How does an antibody grip a surface where greasy side chains lie among charged ones? This site on a DUF4325 domain-containing protein from Methanobrevibacter mixes leucine, methionine and phenylalanine on helices with nearby acids, bases and amides. Covering hydrocarbon is generally favorable, but every polar group stripped of water needs a new partner.

The target sequence: MVLIKLKEEFGVDLGSRSYAVKLFENLKNSSSKTTIDFEGIEFVSRSFSQEYLNSRLMADFEMEEINVPDAVRKMFNVVLKNNDIDMRY

The starting antibody Fv: VH: EVQLVESGAEVKKPGSSVKVSCKASGDIFSSFDISWVRQAPGQGLEWMGGITPKSGTANYAQKFQGRVTITADESTSTAYMELSSLRSEDTAVYYCARVKDFLRPLLGTGPVMLVWGQGTTVTVSS VL: QSALTQPASVSGSLGQSVTISCTGSSSDMGEDNSVSWYQQHPGKAPNLMIYDALVVYGVSNRFSGSKSGNTASLTISGLQAEDEADYYCSSSNLSGTFVFGGGTKLTVL

Predicted structure:
Amino acid sequence: MVLIKLKEEFGVDLGSRSYAVKLFENLKNSSSKTTIDFEGIEFVSRSFSQEYLNSRLMADFEMEEINVPDAVRKMFNVVLKNNDIDMRY
Amino acid sequence: EVQLVESGAEVKKPGSSVKVSCKASGDIFSSFDISWVRQAPGQGLEWMGGITPKSGTANYAQKFQGRVTITADESTSTAYMELSSLRSEDTAVYYCARVKDFLRPLLGTGPVMLVWGQGTTVTVSS
Amino acid sequence: QSALTQPASVSGSLGQSVTISCTGSSSDMGEDNSVSWYQQHPGKAPNLMIYDALVVYGVSNRFSGSKSGNTASLTISGLQAEDEADYYCSSSNLSGTFVFGGGTKLTVL
Repeated sequence: MVLIKLKEEFGVDLGSRSYAVKLFENLKNSSSKTTIDFEGIEFVSRSFSQEYLNSRLMADFEMEEINVPDAVRKMFNVVLKNNDIDMRY
Repeated sequence: EVQLVESGAEVKKPGSSVKVSCKASGDIFSSFDISWVRQAPGQGLEWMGGITPKSGTANYAQKFQGRVTITADESTSTAYMELSSLRSEDTAVYYCARVKDFLRPLLGTGPVMLVWGQGTTVTVSS
Repeated sequence: QSALTQPASVSGSLGQSVTISCTGSSSDMGEDNSVSWYQQHPGKAPNLMIYDALVVYGVSNRFSGSKSGNTASLTISGLQAEDEADYYCSSSNLSGTFVFGGGTKLTVL
């Protein structure tokens, strides 16, 4: 079992696509369930969210997300749903 | 990457049954669901049903309820679809697909068919 | 009849854009449904292109997806010859069931 605390790895702002790239590059050695802990994350960019969600879709290992703040959940929904809200966020 | 390899083409008589296999490569078979989709010649895609290999729980499209049985064997990383009481309109290509249940607890999203097998042609003729 | 309605065919010239629509009931295309788009070339298995509005990794950014109300749309910009194929929308629900549109044949002129 692998636990990754994003605040400890990247700080409170997930503002770069490269953070998601680095996160998933480090996870391809895992043979067990991976838990991504969003506790304390204050911001995610659209580009981080797009890369995270695409990498999550393609992952060949079990994953879960915990302690996901409402701001992160909303941005992920903006990326997945596109448009009426996405045009302003 | 992960691949799905299906069993070979089949020629069947009306009234018989066919059982198509779908073998997943790698150690991730229990990590996602397997769905079955068919496509008659010149026609569109039609979902038949799927299975969660870990629990053995299957669900079926209403059209196929009672004629289709979907099973999985974790020890061989193989899913099976058996269609009984075959008719000529069952002539089709039968696909299996790796289903990803994407972030449902977090975002309330439905699943997607991420990876497809190559298809198995089943011909039903006298 | 297919649960989701797509036009039977669309066409466009090289370099142009086309949009393929996919419309269903609120139970098939509501907020709890996820819509996906698949491309199928003749004799090949379908290939996932778009999940909701997310362009799948490895797919050209010339493809985009959107949804408003009970209608999803696939837009292909900068049409290329290899885009000539059949395109299917599909929706899925939280119970893990799927429905498909009838498919759209795209012809590149």

All structures and effects on binding described here are inferred by computation, not observed. H: and L: mark the antibody's heavy and light chains, and unprefixed residues belong to the target. Numbering is sequential along each chain. Each variant is built on, and compared with, the current lead, initially the starting design.

## A small hydroxyl

What happens with H:p.Thr52Ile + L:p.Met29Ile + L:p.Ala53Ser? Of these, only L:Ala53 steadily engages the target, touching Asn82 and hydrogen bonding to Leu80, backbone to backbone.

The variant is level by the score, so the lead stays. Serine keeps both contacts, plausibly because a main-chain bond can tolerate another small side chain.

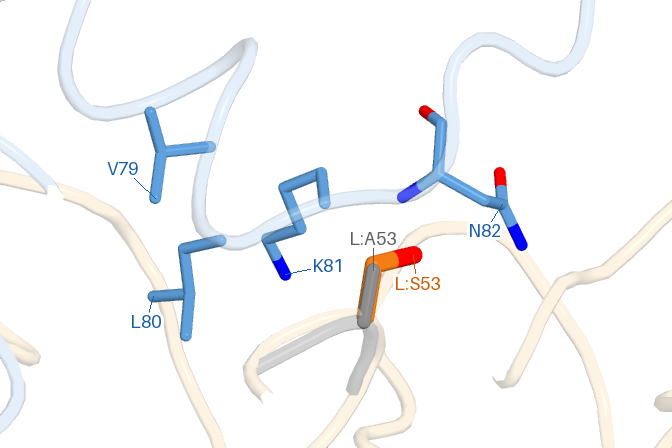
L:p.Ala53Ser near Leu80 and Asn82, with the old side chain gray, the new one orange and target residues blue. The close-ups each come from a single predicted structure, whose polar contacts are dashed; some don't hold up in repeat predictions, and the text doesn't count them.

## Aromatics and an arginine

How does H:p.Ile28Tyr + H:p.Ser31Arg + L:p.Val56Trp fare? H:Ile28 rests against Asp60 and L:Val56 against Leu57, while H:Ser31 has no lasting partner.

It is far inferior by the score. No reliable complex emerges. All three side chains grow, so crowding is possible, but none can be singled out.

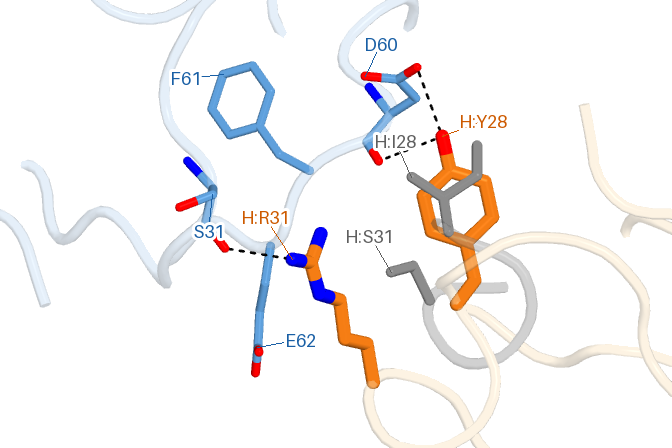
H:p.Ile28Tyr + H:p.Ser31Arg beside Asp60, Phe61 and Glu62.

## Around Asp60 and Leu57

What about H:p.Ile28Arg + H:p.Val112Trp + H:p.Leu114Phe? H:Ile28 meets Asp60, H:Val112 grazes Leu57, and H:Leu114 covers Leu57 and Met58.

By the score, this too is far inferior, and the antibody's placement becomes uncertain. Arginine could in principle pair with Asp60, but the rings may be too bulky beside Leu57.

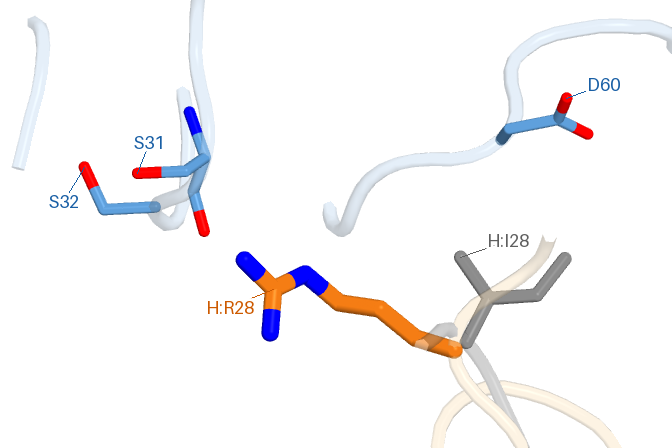
H:p.Ile28Arg near Asp60, with the variant overlaid on the lead's pose.

## Three aliphatic contacts

What follows from H:p.Leu106Met + H:p.Leu107His + L:p.Val56Thr? In CDR-H3, H:Leu106 touches Val68, Arg73 and Phe76, and H:Leu107 shares Phe76. L:Val56 lies against Leu57.

The result is far inferior by the score, with no trustworthy binding geometry. Histidine and threonine bring polar atoms to hydrophobic contacts, where shedding water may go unrewarded.

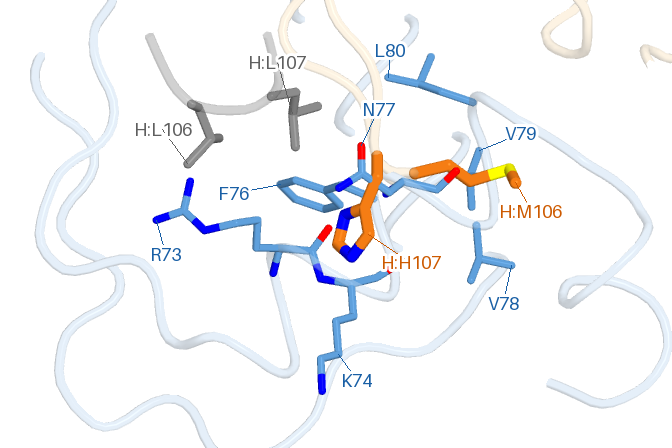
H:p.Leu106Met + H:p.Leu107His near Arg73 and Phe76, superimposed on the lead's pose.

## A charge reversal

H:Lys100 sits near the like-charged Arg56, touches Leu57 and hydrogen bonds to the Ala59 backbone. H:Ile28 meets Asp60, and L:Leu54 contacts Leu53, Asn54 and Leu80. What would you expect of H:p.Ile28Lys + H:p.Lys100Glu + L:p.Leu54Trp?

This variant proves far inferior by the score and cannot be placed with confidence. The charges look complementary, but glutamate cannot donate lysine's hydrogen bond, and tryptophan may overfill leucine's space.

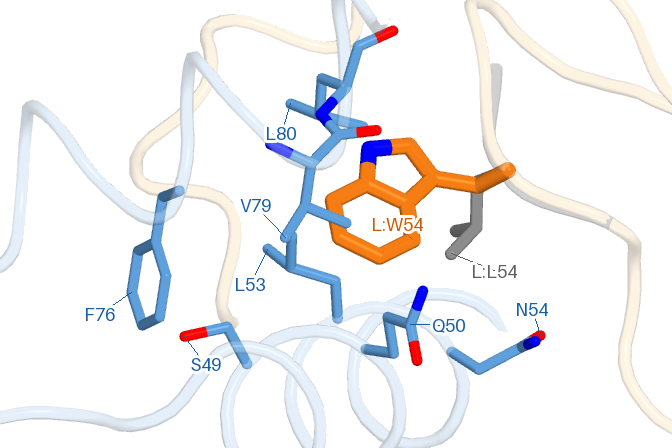
L:p.Leu54Trp among Leu53, Asn54 and Leu80, overlaid on the lead's pose.

## The base of CDR-H3

H:Arg98 forms a salt bridge with Asp60 and bonds to the Ala59 backbone, whereas H:Ser31 makes no regular contact. Where does H:p.Ser31Val + H:p.Arg98Phe land?

It is inferior by the score, by a wide margin, and the starting design remains the lead. No dependable pose is found. Removing polar groups beside an acidic loop may be costly, though either mutation could be responsible.

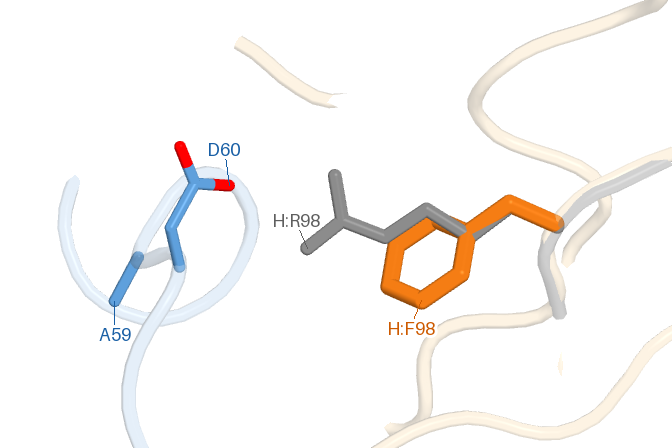
H:p.Arg98Phe beside Ala59 and Asp60, superimposed on the lead's pose.

## Two smaller side chains

What does H:p.Thr109Ser + L:p.Tyr57Leu do? H:Thr109 brushes Leu80. In CDR-L2, L:Tyr57 lies against Asn54 and Met58, its backbone bonding to Asn54.

The pair is superior by the score and becomes the current lead. L:Leu57 keeps the Asn54 interactions, H:Ser109 grazes Leu80 and Lys81, and L:Ala53 gains contact with Lys81. The ring appears dispensable, but the credit cannot be divided.

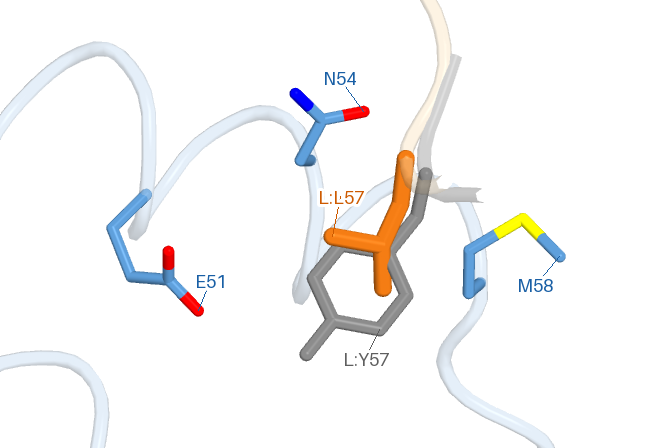
L:p.Tyr57Leu beside Asn54 and Met58.

## Away from the surface

None of the residues replaced in H:p.Pro105Asp + H:p.Met113Ile + L:p.Met29Ile steadily touches the target. Will the change register?

It does: the variant is superior by the score, and all three mutations carry forward. The new residues also lack stable contacts, and H:Leu106 loses its packing with Phe76. Contacts do not explain the gain; altered loop shape might.

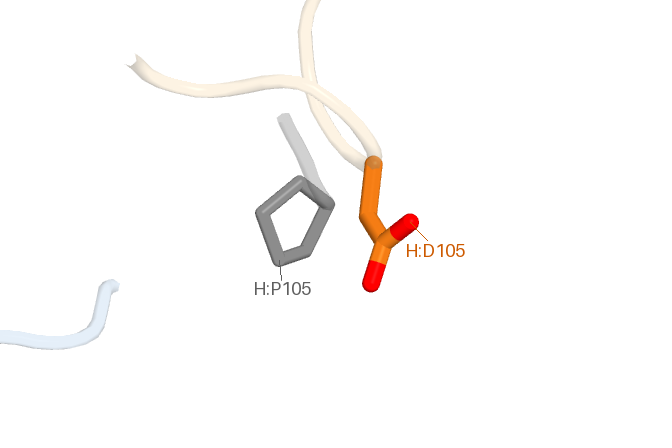
H:p.Pro105Asp, with no target residue near enough to draw.

## A lysine in CDR-H3

In the current lead, H:Leu106 rests on Val68. How does H:p.Leu106Lys compare?

Lysine is inferior by the score and is dropped. It trades that packing for a hydrogen bond to the Glu65 backbone. Elsewhere, H:Arg98 and H:Leu107 gain contacts, while H:Phe102 loses Leu53 and H:Ser31 loses a hold it had acquired on Glu62. The new bond probably fails to repay the lost packing.

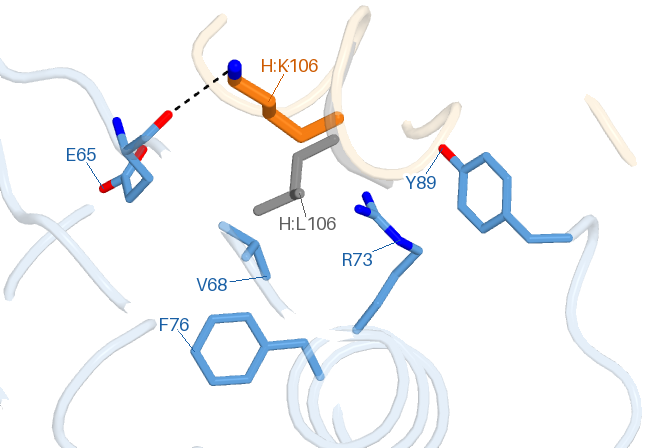
H:p.Leu106Lys among Glu65, Val68, Arg73 and Phe76.

## Hydrocarbon at the rim

H:Ser109 only skims Leu80, and L:Glu31 has no settled partner. What comes of H:p.Ser109Leu + L:p.Glu31Met?

By the score it is roughly a tie, and the lead is unchanged. Leucine brushes Leu80 and Lys81, and methionine brushes Ile85, Asp86 and Arg88. Although some contacts shift elsewhere, these glancing touches probably bury too little to matter.

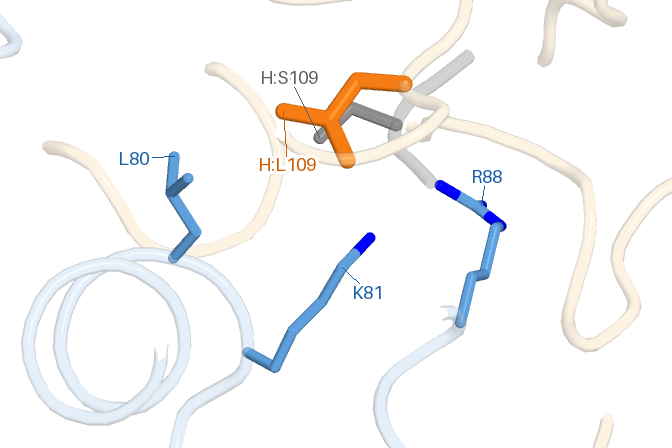
H:p.Ser109Leu near Leu80, Lys81 and Arg88.

## Phenylalanine on its own

What happens with H:p.Arg98Phe alone, now that the arginine only grazes Ala59 and Asp60?

The variant is about equal by the score and is not kept. Phenylalanine finds no steady partner, and H:Ser31 loses its packing against Glu62. The earlier setback may therefore reflect H:p.Ser31Val, or the starting design's greater reliance on the salt bridge.

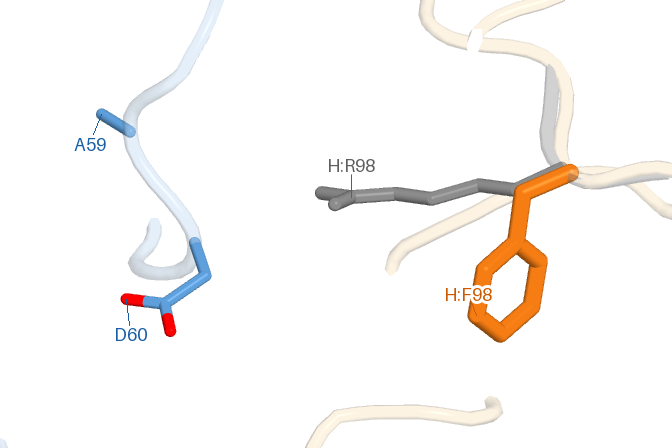
H:p.Arg98Phe next to Ala59 and Asp60.

## An acid near Lys81

L:Ala53 touches Lys81 and shares a backbone hydrogen bond with Leu80, while L:Glu31 remains unengaged. How will L:p.Glu31Leu + L:p.Ala53Asp do?

It comes out far inferior by the score, without a convincing pose. Despite the nearby lysine, aspartate may force a charge against backbone carbonyls where neutral serine was tolerated, though its effect is not isolated.

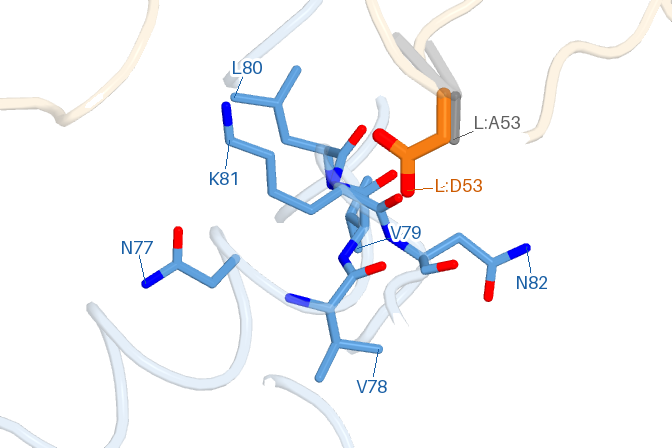
L:p.Ala53Asp near Leu80, Lys81 and Asn82, overlaid on the lead's pose.

## Glycine to proline

H:Gly110 lies in CDR-H3 with no persistent target contact. What does H:p.Gly110Pro bring?

Proline is superior by the score and joins the current lead. It makes no steady contact either, and H:Ser31 loses its hydrogen bond to Glu62. Because proline restricts the backbone, it may hold the loop nearer its bound shape.

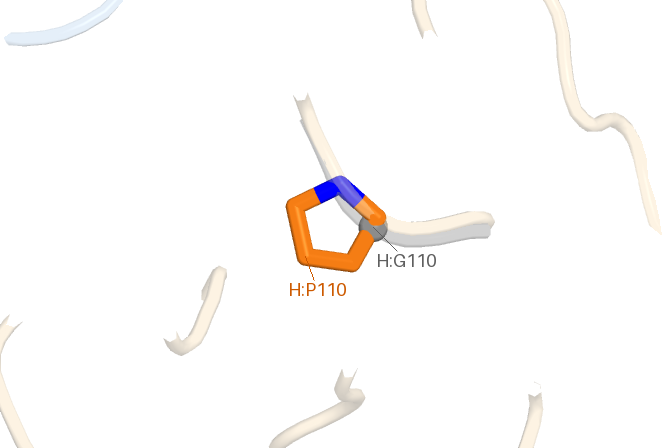
H:p.Gly110Pro, with no target residue within drawing range.

## Along the light chain

L:Asn33 brushes Lys81, the framework residue L:Tyr51 leans on Leu80, and L:Leu54 meets Leu53 and Asn54. What of L:p.Asn33Phe + L:p.Tyr51Phe + L:p.Leu54Lys?

The combination is far inferior by the score, and its docking is unresolved. Burying lysine against Leu53 is a plausible cause, although the other mutations may contribute.

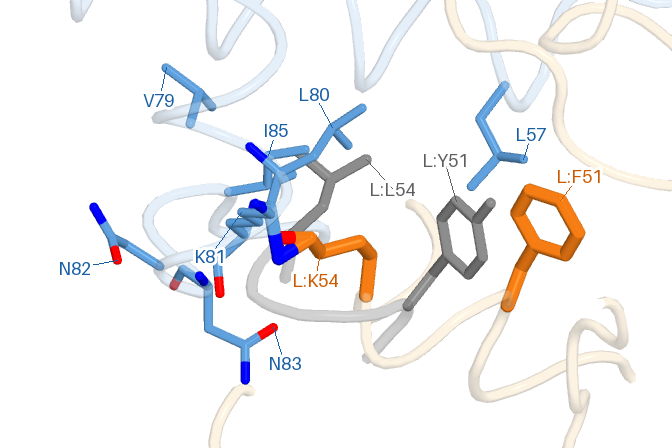
L:p.Tyr51Phe + L:p.Leu54Lys with Leu57, Leu80 and Lys81.

## Glycine, amide and base

What results from H:p.Pro110Gly + H:p.Leu114Asn + L:p.Val55Arg? H:Pro110 has no regular partner, H:Leu114 covers Leu57 and Met58, and the L:Val55 backbone bonds to Asn54.

By the score, the variant is far inferior. The antibody adopts a different pose: H:Asn114 meets Tyr89, while L:Arg55 forms salt bridges with Asp84 and Asp86 and a backbone bond with Met87. H:Gly110 stays unengaged. New ion pairs apparently cannot compensate for the original packing and loop restraint.

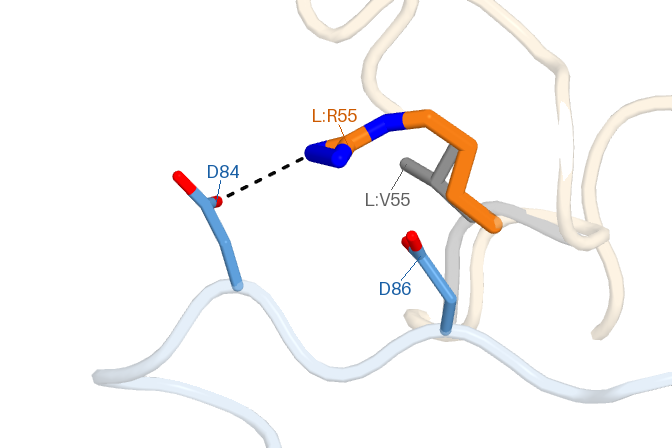
L:p.Val55Arg near Asp84 and Asp86, with the lead overlaid on the new pose.

## Methionine and two tyrosines

H:Lys100 now touches Leu57 and bonds to the backbones of Arg56, Leu57 and Ala59. L:Leu54 contacts Leu53 and Asn54, and L:Leu57 contacts Asn54 and Met58. How does H:p.Lys100Met + L:p.Leu54Tyr + L:p.Leu57Tyr fare?

Against the current lead it is far inferior by the score. The pose shifts, with both tyrosines reaching Met87, H:Leu114 leaving Leu57 and L:Asp52 leaving Leu80. Methionine still touches Leu57 but cannot supply lysine's hydrogen bonds, which may, along with the added bulk, explain the slip.

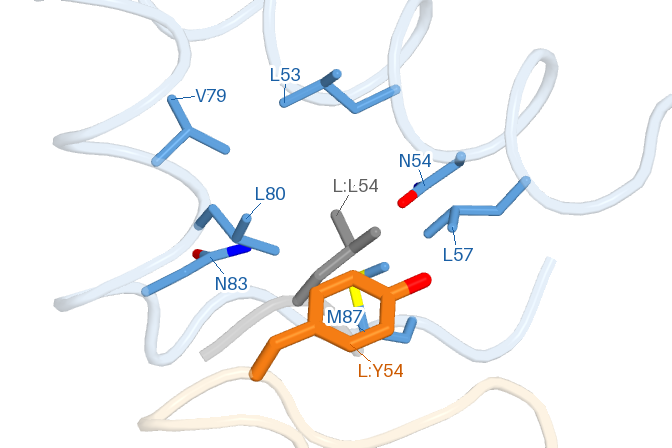
L:p.Leu54Tyr among Leu57, Leu80 and Met87.

## What does this target want?

The best design is far superior to the start by the score. It carries H:p.Pro105Asp + H:p.Thr109Ser + H:p.Gly110Pro + H:p.Met113Ile + L:p.Met29Ile + L:p.Tyr57Leu.

Its sequence: VH: EVQLVESGAEVKKPGSSVKVSCKASGDIFSSFDISWVRQAPGQGLEWMGGITPKSGTANYAQKFQGRVTITADESTSTAYMELSSLRSEDTAVYYCARVKDFLRDLLGSPPVILVWGQGTTVTVSS VL: QSALTQPASVSGSLGQSVTISCTGSSSDIGEDNSVSWYQQHPGKAPNLMIYDALVVLGVSNRFSGSKSGNTASLTISGLQAEDEADYYCSSSNLSGTFVFGGGTKLTVL

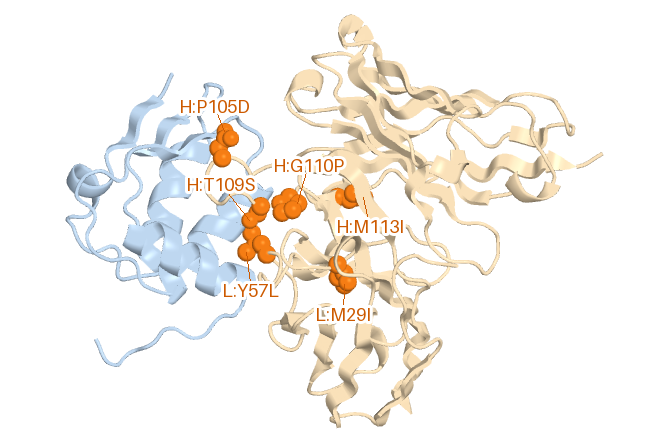
The whole final complex, with the target pale blue, the binder pale orange and side chains changed from the start as orange spheres.

Its confidently modelled interface rests mainly on CDR-H3 and CDR-L2. The predictions favor moderately sized aliphatic residues at L:Leu54, L:Val56, L:Leu57 and H:Leu114, along the helix bearing Leu53, Leu57 and Met58. Hydrophobic coverage continues with H:Phe102 on Arg56 and Leu57, H:Leu103 and L:Tyr51 on Leu80, and H:Leu106 and H:Leu107 on Phe76.

The favored polar groups have definite partners. H:Lys100 donates hydrogen bonds to the target backbone, L:Asp52 pairs with Lys81, and the CDR-L2 backbone bonds to Asn54 and Leu80, with a small neutral side chain at L:Ala53. Away from the contacts, the predictions favor H:Pro110, perhaps for its stiffness.

They argue against lysine in place of H:Leu106 and, more tentatively because those mutations came in groups, against bulky rings or polar groups at the aliphatic contacts and acids placed merely because a base is near.